The target is a FeoA-like domain-containing protein (ferrous iron transporter family) from Helicobacter.

Target sequence: MLFKSTNKDSEQRIKMTLYDCNLGEECKIVRCDTQDNALKDRFISFGIVKDKVCRVVSHSINHLAVAVIIEGTQVALRDSEAKLIIVEPIK

Starting nanobody, numbered sequentially along the chain: EVQLLESGGGLVQAGDSLRLSCAASGRTRSIYISGWFRQAPGKEREFVAAILIRSGSTYYADSVKGRFTISRDNAKNTVYLQMNSLKPEDTAIYYCAANGRSILYVRDLFYSNNYWGQGTQVTVSS

Computed backbone of the complex, before any changes:
């Protein structure tokens, strides 16, 4: 039996970041939440651009890095950087 | 497979505080988001609070903002709901929920592939 909720507070949209992504699941990049143009350019150089699909494949033991695969290439991001990359679930 | 077990409910007076716990067991590393819902007699189940397990980002119903705080202890696989300044209107069965899939809206915690606890009664007398 499926549970249903009808209160309007459940309509809140979740702001999901790459940091929140489950290991092994694919997420689509929506935007980068930063005003730092040098950081934006660095993300673009990694292939971190709108509509690209990425998959988080590891988190470091020290919580300093997140490894993601973007179009077959593995990229390492700091946890602080991964929290700036807004994503949404695929399907 | 994830099992959720709520605890901490009880009978209190208006203005009191209670802390609910939701302990998760099983394949807990797959949990993306967890939260609390409540259902009062004769009413539909309603959203209370949710938390993203990794970042700790939180979402609240307007009726509980400023009074309730959701938190998590990932080492213990446990999510808490600290309920302060309780009102008779908070009387309900409180249910813990968790979902392992990435979701866009808090309401999507109700879709298939989510897990529910059995509920814990909170009763606030005037």

Every structure and binding outcome here comes from computation rather than experiment.

Does I31F/L104V leave the starting nanobody's binding intact?

Prediction: Yes, and it improves it. In CDR3, V104 keeps the leucine's backbone hydrogen bond with target I14 and its packing on P89, and adds packing on R13. Valine favors an extended backbone, which may suit this pairing. CDR1 position 31 only grazes target N22 with either side chain. Neither substitution is tested alone, and both enter the baseline, the best design so far.

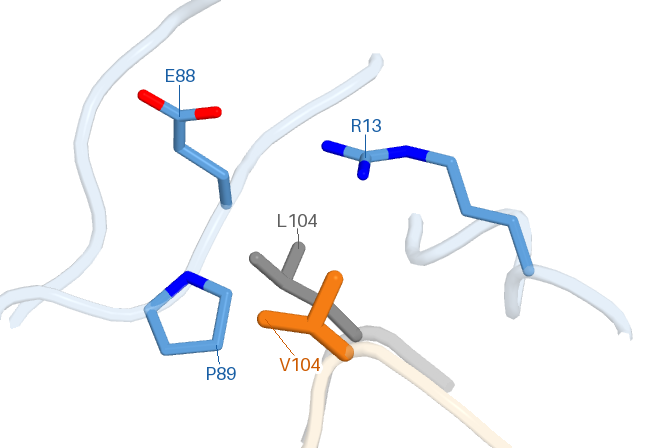
L104V beside target R13, E88 and P89, with the old side chain gray, the new one orange and target residues blue. Dashes in these pictures mark polar contacts in a single prediction; some don't hold up in repeat predictions, and the text doesn't count them.

Would S55R/R101K/S112H bind the target any differently from the baseline?

Prediction: Yes, far more weakly. CDR2's S55 packs on target Y19 and hydrogen-bonds to D20 through both backbone and side chain. Arginine trades those bonds for a salt bridge with D20 and hydrogen bonds to K15 and T17, while binder R54 loses its packing on D20. In CDR3, position 101 still brushes target E25 and 112 makes no lasting contact. A long side chain at 55 may disturb a close fit, though it is not isolated here. The baseline stays.

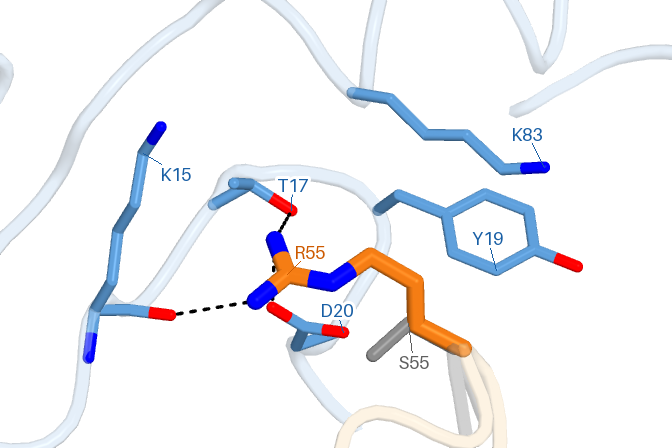
S55R with target K15, T17, Y19, D20 and K83.

What does I103D do to the binder's affinity?

Prediction: It lowers it. This CDR3 isoleucine packs on target I14. Aspartate instead forms salt bridges with target R13 and R31, bonds through its backbone to R13 and I14, and packs on I86. Contacts also rearrange in CDR1 and the framework. The new charge pairs may not repay the cost of stripping water from a carboxylate and giving up hydrophobic packing. I103 is retained.

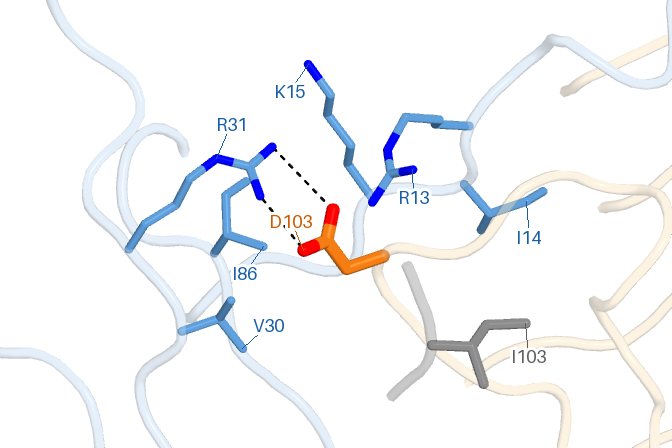
I103D with target R13, I14, R31 and I86, the old binder laid onto the new pose.

How does affinity respond to Y59N/F110W?

Prediction: It holds about steady. CDR2's Y59 packs on target Q12 and I14 and hydrogen-bonds to the K15 backbone. Asparagine replaces these contacts with hydrogen bonds to Q12 and the R13 backbone, plausibly an even exchange. In CDR3, W110 lies against target F3 just as phenylalanine does. Neither substitution is adopted.

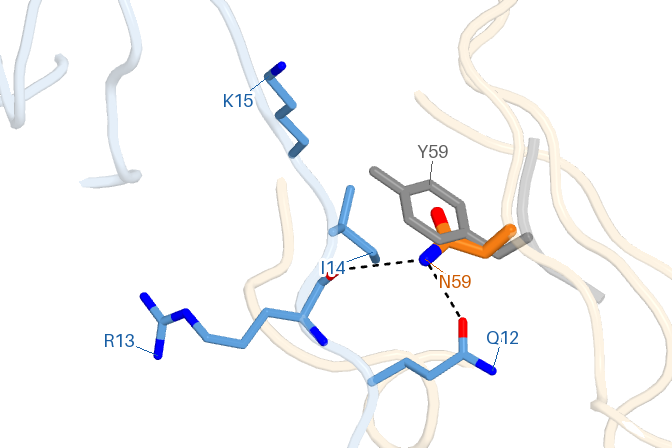
Y59N with target Q12, R13, I14 and K15.

Is binding preserved with S55Y/Y111L?

Prediction: No, it is severely impaired. The mutant cannot be placed reliably on the target, so its contacts are unknown. In the baseline, CDR3's Y111 only skims target residues F3 to S5, whereas S55 is hydrogen-bonded to D20. This is the second large loss involving a bulky residue at 55, which suggests limited room, although Y111L may contribute. The baseline is unchanged.

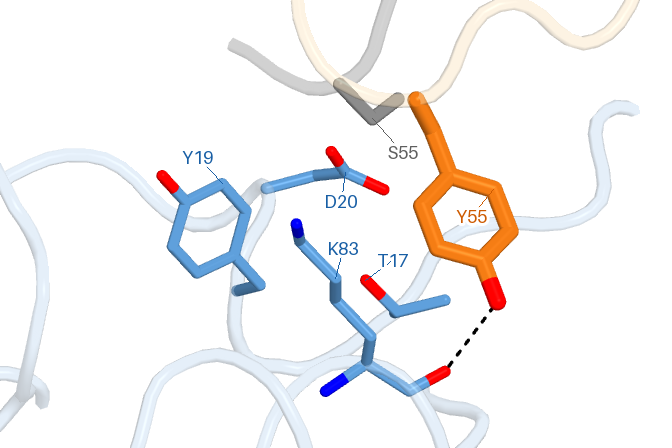
S55Y with target T17, Y19, D20 and K83.

Would F31D/V106I/S112A change how strongly the binder holds the target?

Prediction: No, hardly at all. CDR3's I106 preserves the valine's backbone bond with target Q12 and packing on S10 and I14, and now packs on Q12 too. Both side chains are branched and hydrophobic, so a similar fit is reasonable. Position 31 remains at the fringe of target N22, and 112 still has no steady partner. None is carried forward.

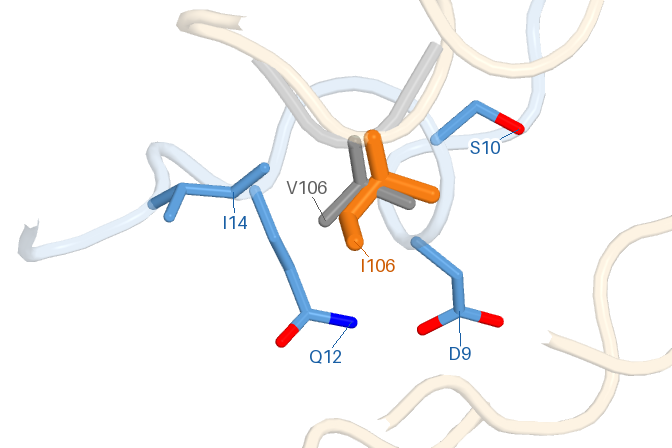
V106I with target D9, S10, Q12 and I14.

What does R54G/Y59V/V106A do to affinity?

Prediction: It lowers it sharply. CDR2's R54 packs on target Y19, D20 and H59 and hydrogen-bonds to H59 and the Y19 backbone, while glycine scarcely reaches that surface. V59 keeps its packing on target Q12 and I14 but has no bond to K15. A106 keeps its backbone bond with Q12 but no longer reaches I14. Trimming all three side chains probably leaves too loose a fit, with no single cause identifiable. The baseline stands.

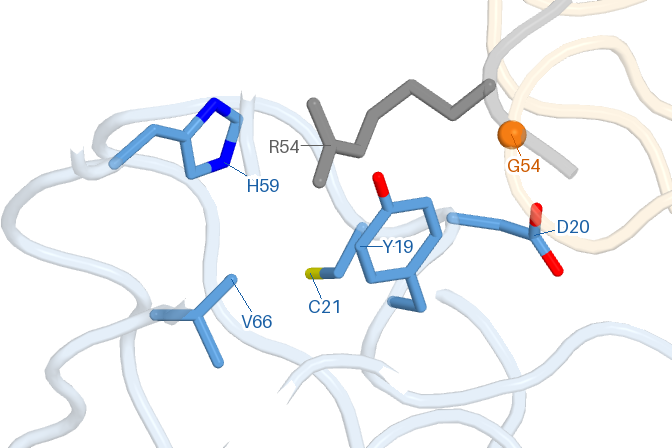
R54G with target Y19, D20, C21, H59 and V66.

How does Y32F affect affinity?

Prediction: Affinity rises. This CDR1 tyrosine packs on target M16 and D20, with no hydrogen bond to the target from its hydroxyl. Phenylalanine keeps that packing and also meets I14. A wholly nonpolar ring probably suits this methionine and isoleucine surface better. The gain comes even though binder V106 loses contact with I14 and binder R107 loses its salt bridge to target E11. Y32F joins the baseline.

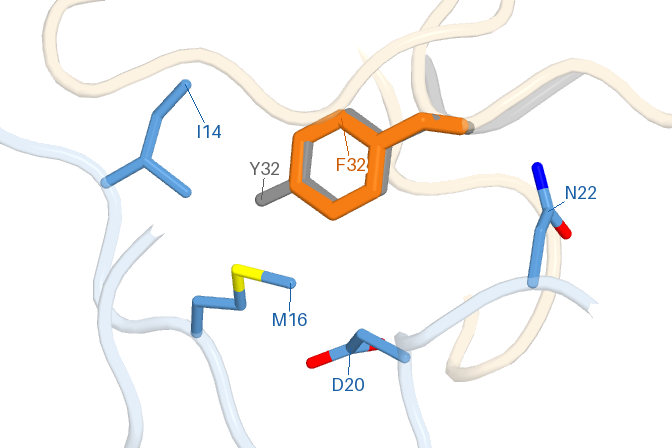
Y32F with target I14, M16, D20 and N22.

Does R101K on its own leave binding intact?

Prediction: Yes, essentially untouched. Arginine and lysine are both positive, and each makes only glancing contact with target E25. Elsewhere, binder R107 regains its salt bridge to E11, and binder Y111 loses a hydrogen bond to the target's S5 backbone. This suggests that R101K was not the main problem in S55R/R101K/S112H. The baseline keeps R101.

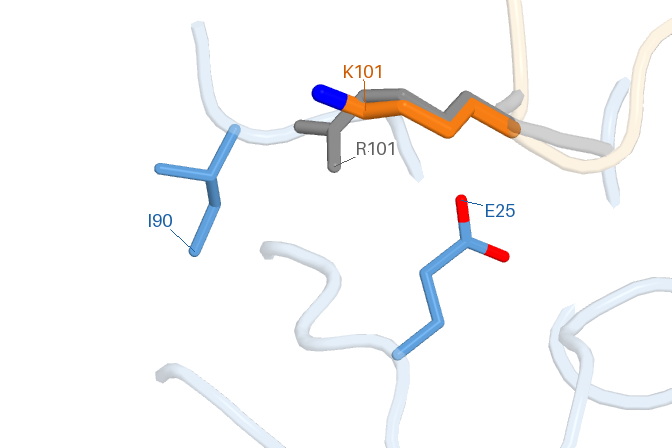
R101K with target E25 and I90.

Would F31E/S102F bind any differently from the baseline?

Prediction: Yes, much more weakly. CDR3's S102 packs on target M16 and P89 and hydrogen-bonds to E25 through backbone and side chain. Phenylalanine extends the packing to C27 and E88 but forfeits the E25 bonds, and binder G100 loses its bond to target N22. E31 has no stable contact. Since an acidic residue at 31 was tolerated in another mutant, the bulky ring at 102 is the likelier cause. Both are discarded.

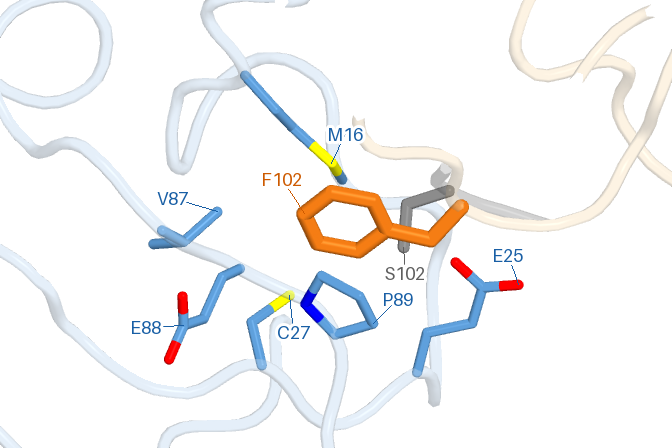
S102F with target M16, E25, C27, E88 and P89.

What does F31Y/R107H/F110H do to the binder's affinity?

Prediction: It reduces it. Y31 gains a backbone hydrogen bond to target N22. In CDR3, however, H107 still packs on target S10 but lacks the arginine's backbone bond to it, and H110 loses the phenylalanine's contact with S5. The binder shifts, and its framework gives up contacts with target N7. A looser hold on the target's N-terminal stretch may explain the decline. The baseline remains.

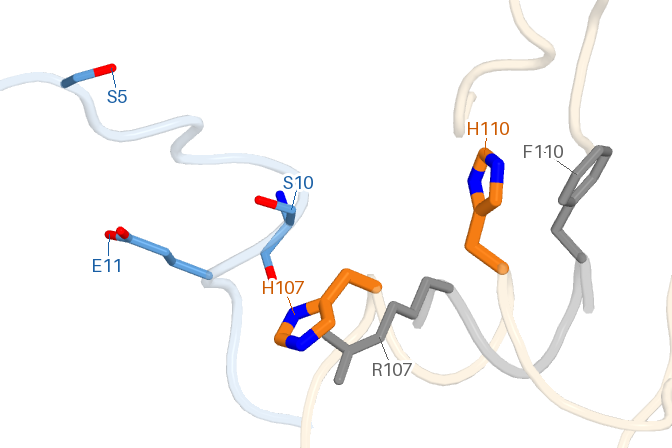
R107H and F110H with target S5, S10 and E11.

How does affinity respond to Y59F/Y111K?

Prediction: It falls. Without the hydroxyl, F59 still packs on target I14 but loses the K15 backbone bond and the contact with Q12. K111 loses the tyrosine's hydrogen bond to the target's S5 backbone and finds no steady replacement. Either loss could matter, and the return of binder R107's salt bridge to E11 evidently does not compensate. Neither substitution is kept.

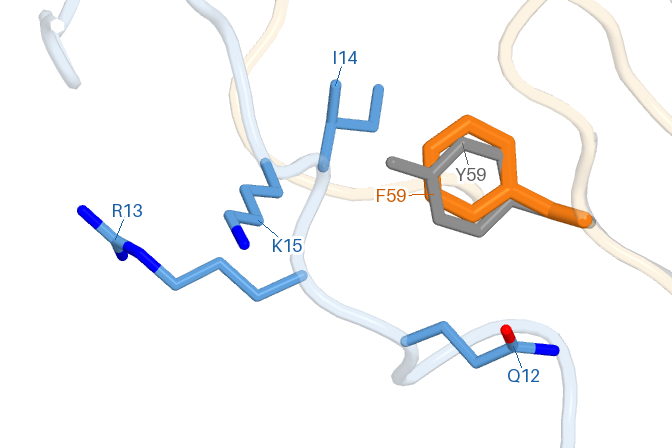
Y59F with target Q12, R13, I14 and K15.

Is binding preserved with R54A/Y59L/Y105A?

Prediction: Yes, and it is strengthened. A54 retains only packing on target Y19. L59 gives up the K15 bond but packs along target Q12, R13 and I14. In CDR3, A105 loses the tyrosine's hydrogen bond and packing with R13.

The binder settles into a shifted pose, where its L52 adds packing on target M16 and D20, and its S57 bonds to the K15 backbone. Smaller side chains may let CDR2 seat better, but those same gains at D20 and K15 appeared in R54G/Y59V/V106A, so they cannot be the whole explanation. All three substitutions enter the baseline together.

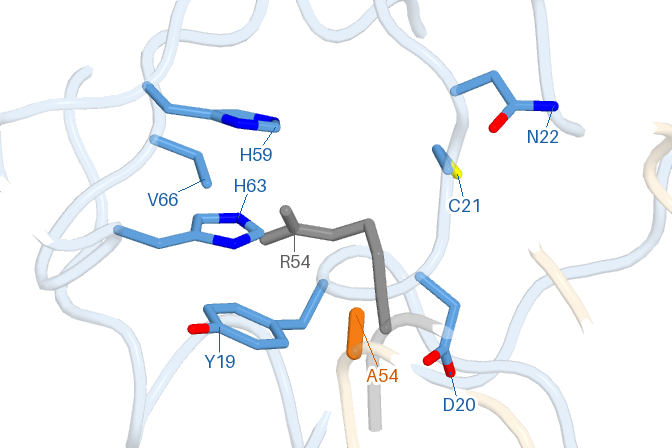
R54A with target Y19, D20, H59 and H63.

Would F32Y/L52E/A54M alter the strength of binding?

Prediction: Yes, it becomes far weaker, and no dependable pose emerges. In the baseline, F32 packs on target M16 and D20, L52 on I14, M16 and D20, and A54 on Y19. Glutamate at 52 would put a negative charge on a hydrophobic patch beside acidic D20, a plausible conflict. The mutant also undoes the favorable Y32F and enlarges position 54, so the cause may be shared. The baseline holds.

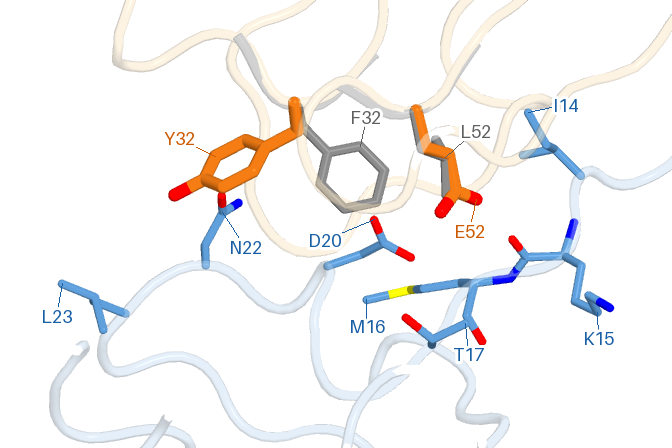
L52E and F32Y with target I14, M16, D20 and N22, the mutant laid onto the earlier design's pose.

What does A50S/L52P/L59F do to affinity?

Prediction: It lowers it greatly, leaving the binder's placement uncertain. Of these CDR2 residues, A50 only brushes target I14, while L52 and L59 both pack on it. Proline would remove the leucine's reach at 52 and constrain the backbone, possibly distorting the loop. Phenylalanine at 59 also featured in an earlier weakened mutant, so it may contribute. None is adopted.

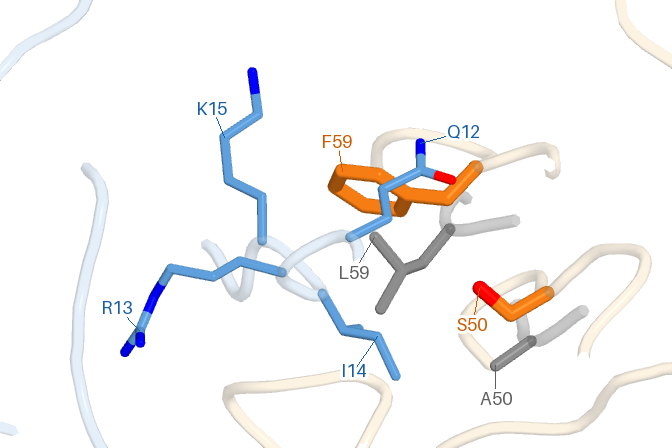
L59F and A50S with target Q12, R13, I14 and K15.

How does S57L affect affinity?

Prediction: Affinity drops steeply. This CDR2 serine hydrogen-bonds to the target's K15 backbone. Leucine cannot make that side-chain bond and only skims K15, T17 and D20. Nearby, binder L52 loses packing on target M16, and binder L59 on R13. This single substitution suggests that a small polar side chain helps seat the loop in this pose. S57 is retained.

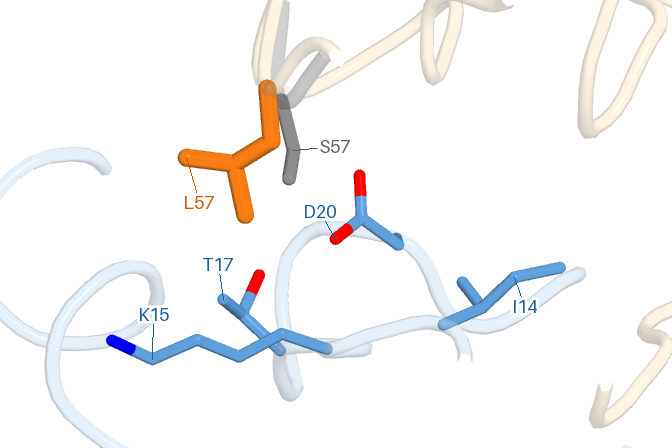
S57L with target I14, K15, T17 and D20.

The best design overall carries I31F/Y32F/R54A/Y59L/L104V/Y105A. It has a confidently modelled interface and is predicted to bind far better than the starting nanobody.

Final sequence: EVQLLESGGGLVQAGDSLRLSCAASGRTRSFFISGWFRQAPGKEREFVAAILIASGSTLYADSVKGRFTISRDNAKNTVYLQMNSLKPEDTAIYYCAANGRSIVAVRDLFYSNNYWGQGTQVTVSS

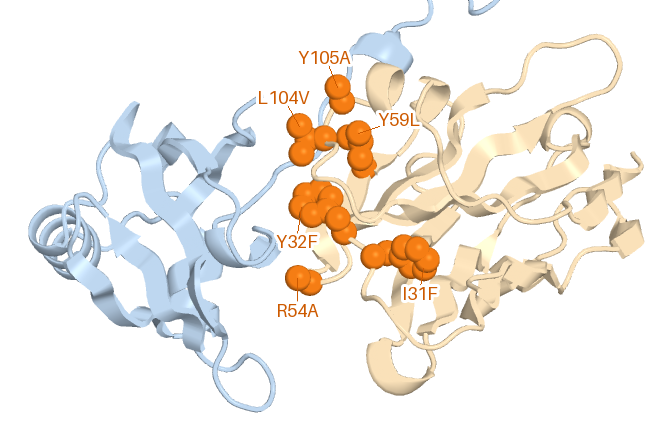
The final complex, with the target pale blue, the binder pale orange and side chains that differ from the start as orange spheres.

What, then, does this target want from a binder? The predictions favor nonpolar side chains over its I14 and M16: phenylalanine at binder position 32, leucine at 52 and 59, and valine at 104. They also favor keeping isoleucine at 103. CDR3 positions 104, 106 and 107 pair through their backbones with target I14, Q12 and S10, and valine or isoleucine appears suitable at 106. Aromatic residues at binder 110 and 111 cover target F3.

Around this core, the predictions favor serines that hydrogen-bond: binder S55 to target D20, S57 to the K15 backbone, and S102 to N22 and E25. Alanine is accommodated at binder 54 and 105, at least alongside L59, and lysine can replace arginine at 101.

They disfavor bulk in place of those serines, aspartate at 103, and glutamate or proline at 52, although only the substitutions at 57 and 103 are isolated. Extra salt bridges bring no predicted gain here when they displace hydrophobic packing or a snug hydrogen bond.